Scientist: The target is U6 snRNA-associated Sm-like protein LSm3, from Saccharomycetales.

Target sequence: MSTIQAEQQQDQQPLDLIRFQLDEYVLVKLRGARELKGKLQGYDSHCNMVLSDAEETIYTSNEDDDSENTSEEPIVKKTAMVFVRGDSVILISPIQ

Starting minibinder sequence: SSYLKEFIKKLKKMAEELPDPEDKEGFAEFLESLLEDLEENLPDEEDVKEAMEMLEEIIKALKQ

A model of the two together, with the target as the first chain:
Amino acid sequence: MSTIQAEQQQDQQPLDLIRFQLDEYVLVKLRGARELKGKLQGYDSHCNMVLSDAEETIYTSNEDDDSENTSEEPIVKKTAMVFVRGDSVILISPIQ
Amino acid sequence: SSYLKEFIKKLKKMAEELPDPEDKEGFAEFLESLLEDLEENLPDEEDVKEAMEMLEEIIKALKQ
Repeated sequence: MSTIQAEQQQDQQPLDLIRFQLDEYVLVKLRGARELKGKLQGYDSHCNMVLSDAEETIYTSNEDDDSENTSEEPIVKKTAMVFVRGDSVILISPIQ
Repeated sequence: SSYLKEFIKKLKKMAEELPDPEDKEGFAEFLESLLEDLEENLPDEEDVKEAMEMLEEIIKALKQ
């Protein structure tokens, strides 16, 4: 495991999870063919996290349409804030 | 500060909207971790104490 400098704890402000200026959008790949895009508002040491302005994409098995162009449209849910369990997370990556 | 309380009010709304017991359990764990982080890393001020009390209430409700 590579150990590197943790970010420093500087001032008395709340952990960055509450900082309004963070505007960092992330893509979170979840187990079960799901993805979330949203602004990371906070997380803990177990990778539980809260995203705001979130868009969840759920890729479904293709059962509906029979045709060859049946990349069945995924289910998209938009939520002002969403909680993500850390044990569901495969990958987190910054976007934009 | 007031941003912390507003954030926790949003967390309360999320907790009320979680339908699955498993999601409620995970959210309670997240809120417990947040409580620990606040206790360890923030000054012992009234705003932080009030926020922590609100979190404790949310956690209790999630476990019922």

Colleague: All structures and binding changes here are computed predictions, and none is confirmed by measurement.

Scientist: What happens with F30->M/L34->G/N41->L in the binder's second helix?

Colleague: Binder F30 rests against target Y43, D44, N48, V50 and F83, while the other two make no lasting contact. Predicted affinity falls, and the candidate cannot be placed reliably. Losing the ring or loosening the helix with glycine could be responsible.

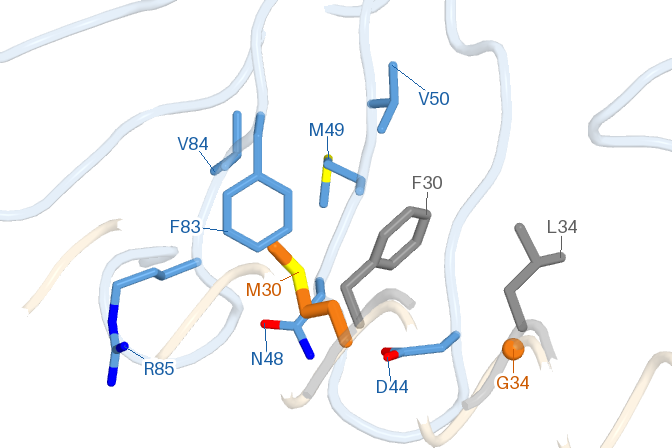
F30->M/L34->G overlaid on the starting pose near target N48, V50 and F83, with old side chains gray, new ones orange and target residues blue. Here and below, any dashes link polar atoms that lie close in one sampled model; a bond that most other predictions lack is treated as absent in the text.

Scientist: And K10->V/F27->I/F30->L, again from the start?

Colleague: Binder K10, in helix 1, lies against target M81, and binder F27 joins F30 on target F83. This candidate underperforms in silico, with an uncertain binding position. Aliphatic side chains may replace the two rings poorly, though no substitution is isolated.

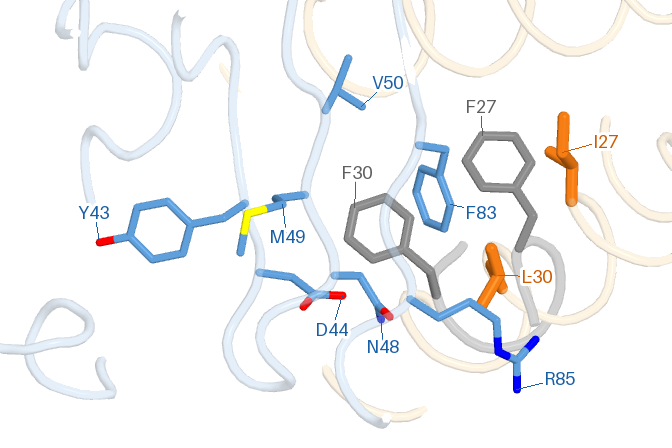
F30->L/F27->I near target Y43, V50 and F83.

Scientist: What about G26->A/E36->R/E45->D?

Colleague: Binder G26, in helix 2, grazes target F83 and R85. E36, further along, and loop residue E45 have no stable partner. The predicted effect is positive, making this the current lead. Binder A26 settles against target F83, and binder E22 and D23 gain salt bridges to target R85. Alanine may fill a gap and steady the helix, but the credit could be shared.

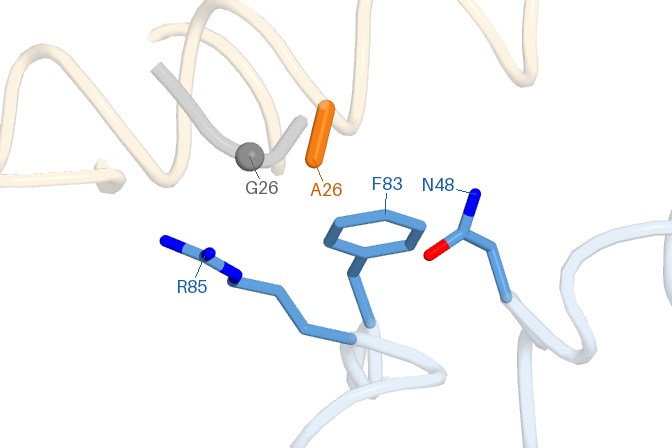
G26->A beside target N48, F83 and R85.

Scientist: How does F30->E/S33->E/D37->E fare?

Colleague: Along helix 2, F30 covers the target patch around V50 and F83, S33 brushes target D44, and D37 meets target I18. Predicted affinity falls sharply, and no dependable pose emerges. Burying a carboxylate in place of the ring is probably costly, and extra acid may repel target D44.

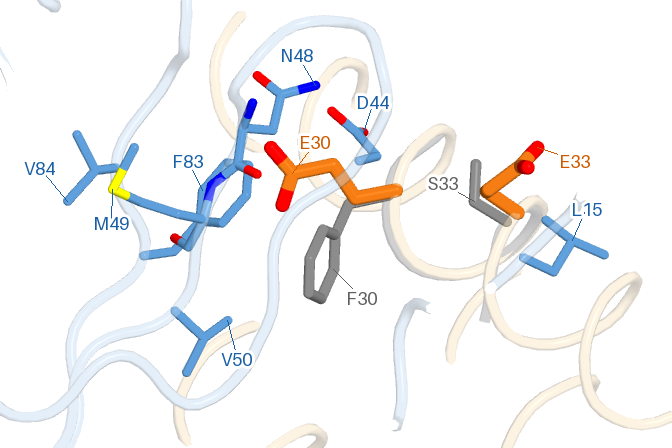
F30->E/S33->E overlaid on the lead's pose near target D44, V50 and F83.

Scientist: What does L34->Y do alone?

Colleague: Binder L34, in helix 2, now leans on target L17 and I18. The substitution is predicted to boost binding and is kept. The binder shifts, Y34 only skims target Q41, and binder E22 loses its bridge to target R85. These contacts do not explain the gain.

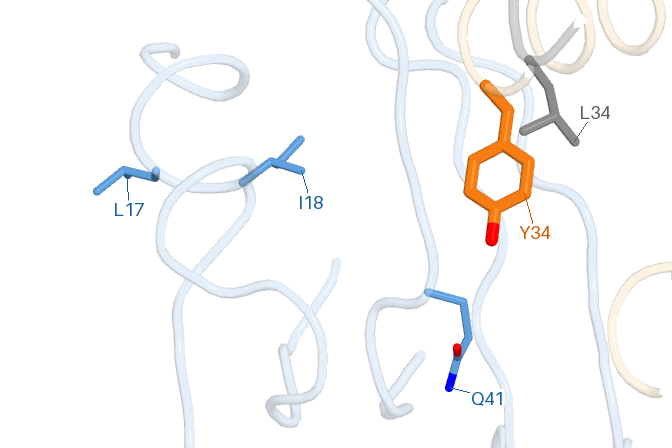
L34->Y with target L17, I18 and Q41.

Scientist: And L18->M/E29->V/D37->M?

Colleague: Binder loop residue L18 and helix 2 residue D37 lack steady contacts in this lead, while E29 lightly touches target D44 and H46. The candidate outperforms in silico and becomes the current lead. M18 reaches target F83, M37 meets target L17, and V29 grazes target D44, H46 and N48. Binder E22 regains its salt bridge. Added nonpolar contact and less negative charge near target D44 may both help.

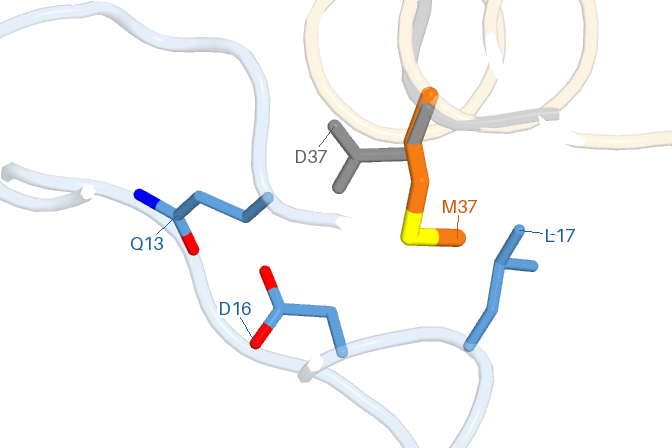
D37->M near target Q13, D16 and L17, with the old binder overlaid on the new pose.

Scientist: What about M37->F at that same position?

Colleague: Binder M37 sits against target L17. Predicted affinity is essentially unchanged, so methionine stays. The ring contacts target I18 and F20 instead, apparently trading one hydrophobic contact for a comparable one.

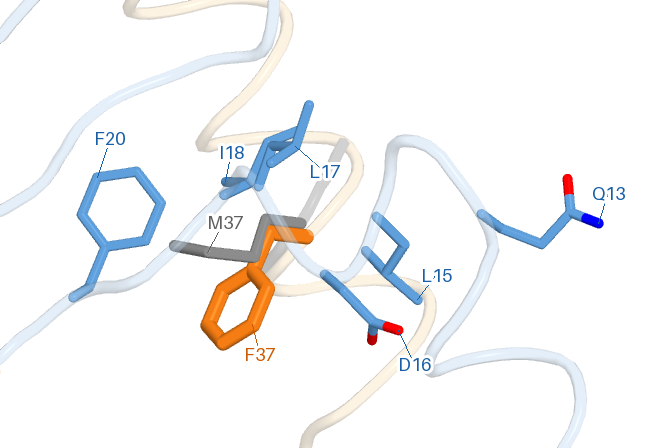
M37->F with target L17, I18 and F20.

Scientist: How about N41->Q in the binder?

Colleague: This helix 2 asparagine just reaches target P14 and L17. The predicted effect is negative. Glutamine holds no steady contact, although losing such light touches is a tentative explanation at best.

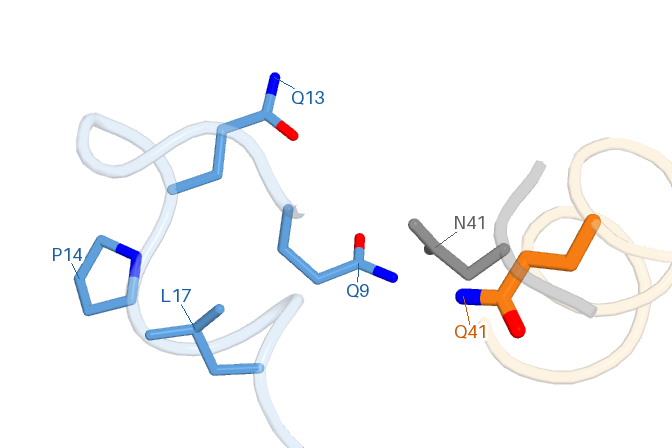
Binder N41->Q near target P14 and L17.

Scientist: What comes of F7->L/D23->Q/N41->I?

Colleague: Binder F7, in helix 1, lies across target Q41, V50 and M81. In helix 2, D23 pairs with target R85, and N41 brushes target P14 and L17. The set is predicted to diminish binding greatly. L7 retains only target Q41, Q23 trades the salt bridge for contact with target F83, and I41 meets target P14 and I18. The new contacts apparently cannot offset losing the ring and the charge pair.

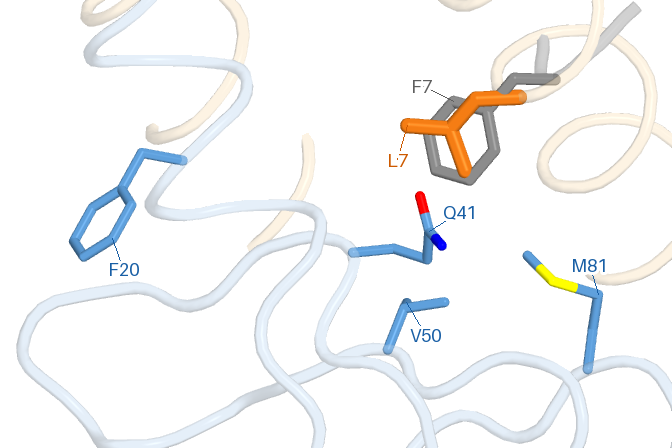
F7->L facing target Q41, V50 and M81.

Scientist: And F30->K by itself?

Colleague: Binder F30 nestles among target G42, Y43, D44, N48, M49, V50 and F83. Predicted affinity falls steeply, leaving no trustworthy pose. Even with target D44 nearby, a flexible charged chain seems unable to replace a broad nonpolar ring.

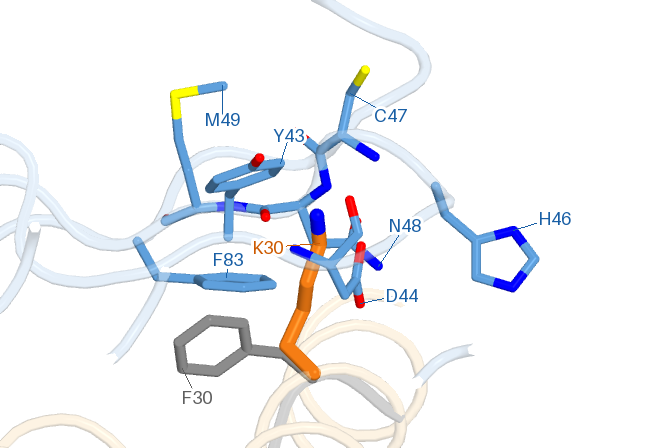
F30->K overlaid on the lead's pose near target Y43, D44 and F83.

Scientist: What is the prediction for F7->N/K10->Y/E22->W?

Colleague: Binder F7 covers target Q41, V50 and M81, K10 also touches that methionine, and E22 bridges to target R85. This candidate underperforms in silico by a wide margin. The pose moves and N7 loses steady contact. Y10 meets target A80 and M81, while binder W22 and D23 lie against target R85, with a backbone hydrogen bond from W22. Losing F7 is a plausible cause, though not separable here.

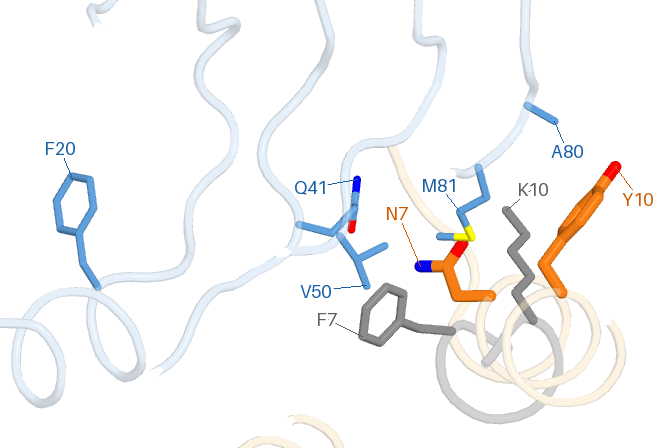
F7->N/K10->Y near target Q41, V50, A80 and M81.

Scientist: What if the only substitution is F7->H?

Colleague: It replaces the same ring on target Q41, V50 and M81. The predicted effect is strongly negative. Histidine keeps target Q41 and M81 but misses V50, while binder D23 gains packing against target R85. Leucine and asparagine also lose target V50, suggesting that this position needs a large hydrophobic ring to reach it.

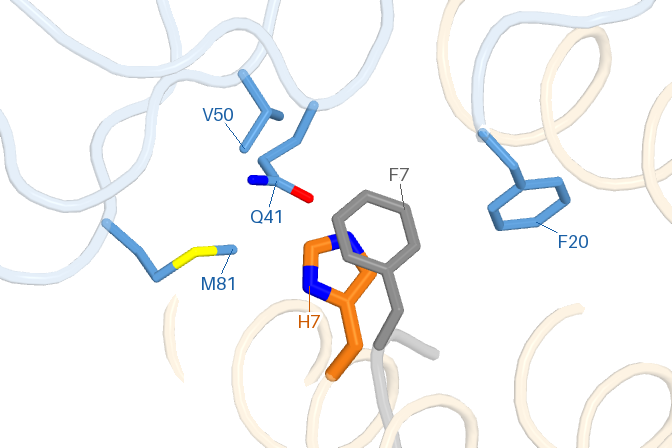
F7->H facing target Q41, V50 and M81.

Scientist: How does M14->L/A26->P/L42->K compare?

Colleague: Binder M14, in helix 1, contacts target M81, V82 and F83. A26 touches target F83 and R85, and loop residue L42 meets target L17. Predicted affinity holds about level, so the current lead stays. L14 and P26 keep the same partners, K42 makes no lasting contact, and binder D23 adds packing on target F83 and R85. The nonpolar replacements seem tolerated, though opposing effects could cancel.

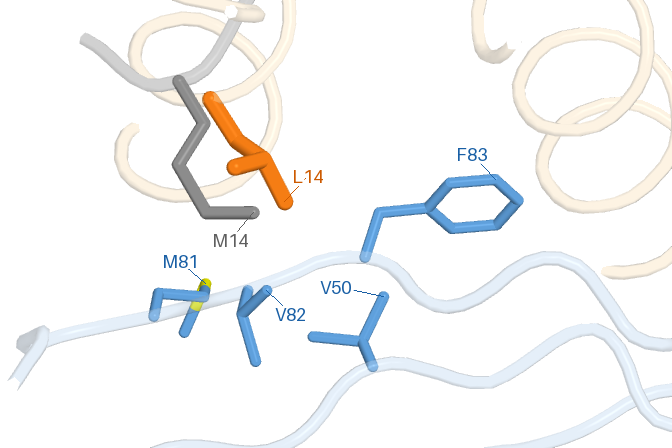
M14->L beside target M81, V82 and F83.

Scientist: And E22->K/L35->K/A61->I?

Colleague: Binder E22 forms a salt bridge with target R85, whereas L35 in helix 2 and A61 in helix 3 have no regular target partner. Predicted affinity rises, and all three carry forward. In a shifted pose, K22 lies along target R85, and binder loop residue D20 gains a bridge to that arginine. Lysine beside arginine is not obviously favorable, so the benefit may come from the rearrangement or the other two substitutions.

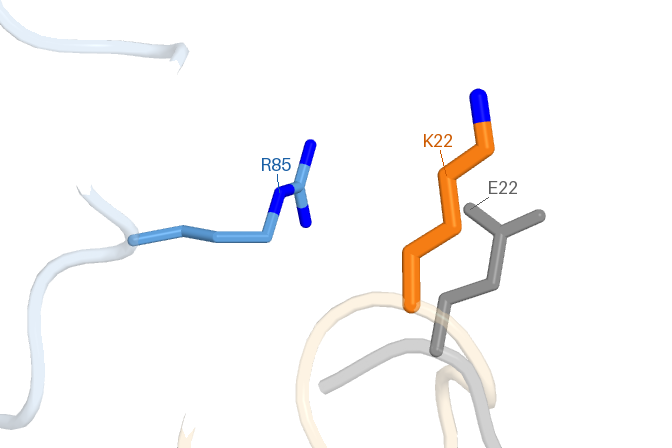
E22->K next to target R85.

Scientist: What does E40->Q do?

Colleague: Binder E40, in helix 2, has no persistent target contact. The predicted effect is neutral, and the substitution is not kept. Glutamine finds no partner either, so this charge probably matters little.

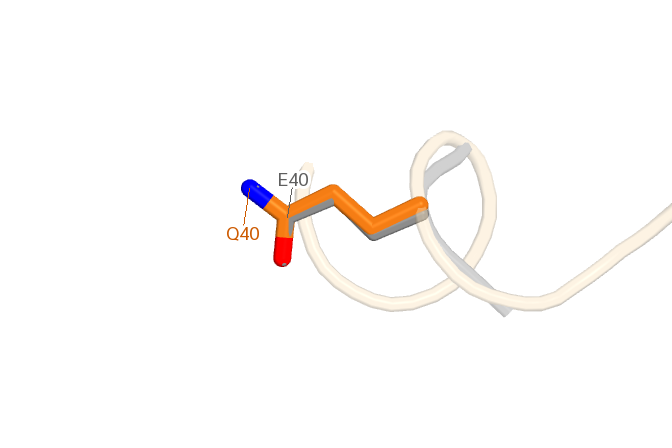
E40->Q, with the old binder overlaid on the new pose and no target residue close enough to draw.

Scientist: How about L11->V?

Colleague: Binder L11, in helix 1, presses on target V50. The change is predicted to diminish binding. The binder repositions, and valine merely grazes target M81. It is probably too short to reach target V50, and its branching suits a helix less well.

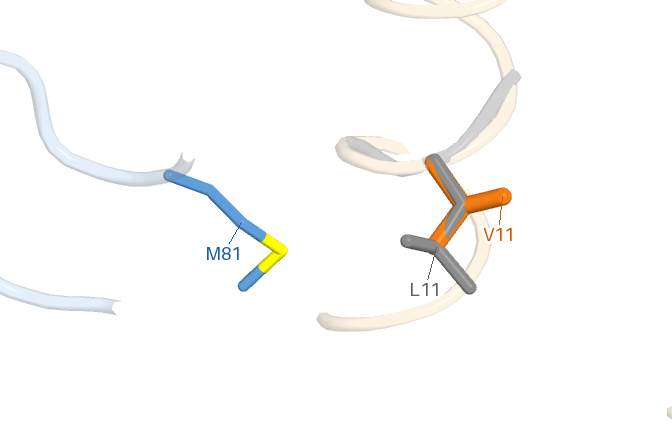
L11->V near target M81, with the old binder overlaid on the new pose.

Scientist: And F30->R?

Colleague: Binder F30 spans target G42, Y43, N48, M49, V50 and F83. The candidate heavily underperforms in silico, and its placement is unresolved. As with lysine and glutamate, a charged group likely fits this patch poorly.

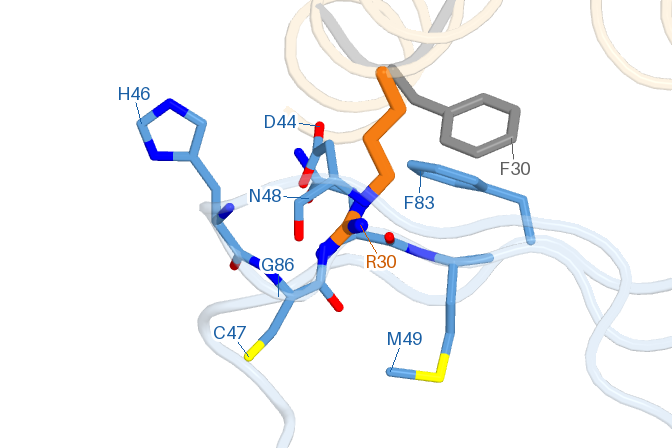
F30->R overlaid on the lead's pose near target D44, N48, M49 and F83.

Scientist: Which design comes out best overall?

Colleague: The current lead, carrying L18->M/E22->K/G26->A/E29->V/L34->Y/L35->K/E36->R/D37->M/E45->D/A61->I. It far outperforms the starting design in silico, and its interface is confidently modelled.

Final sequence: SSYLKEFIKKLKKMAEEMPDPKDKEAFAVFLESYKRMLEENLPDDEDVKEAMEMLEEIIKILKQ

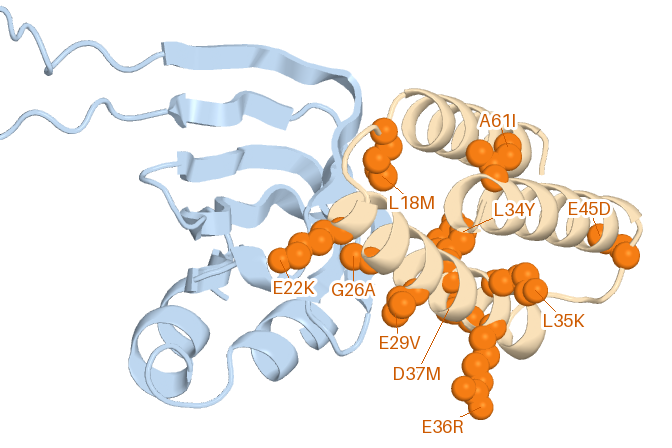
The whole final complex, with the target pale blue, the binder pale orange and side chains that differ from the start as orange spheres.

Scientist: So what does this target want from a binder?

Colleague: The predictions favor hydrophobic coverage of the target strands around V50, M81 and F83. Binder positions 7 and 30 have the clearest support, with phenylalanine preferred at both, and position 11 favors leucine over valine. Binder M14, M18, A26 and F27 surround target F83, while binder K10 rests on target M81. Positions 14, 26 and 37 appear to accept other nonpolar side chains.

Beside that patch, the favored models offer acidic partners to the target's loop residue R85, finally binder D20 and D23. The bridge from binder position 22 appears dispensable.

The predictions argue against charge at binder position 30, smaller or more polar residues at 7, and shortening at 11. Every candidate replacing binder N41 also underperforms, though only glutamine is tried alone and the reason is unclear. Most predicted gains come in groups, so they support those combinations more firmly than any single member.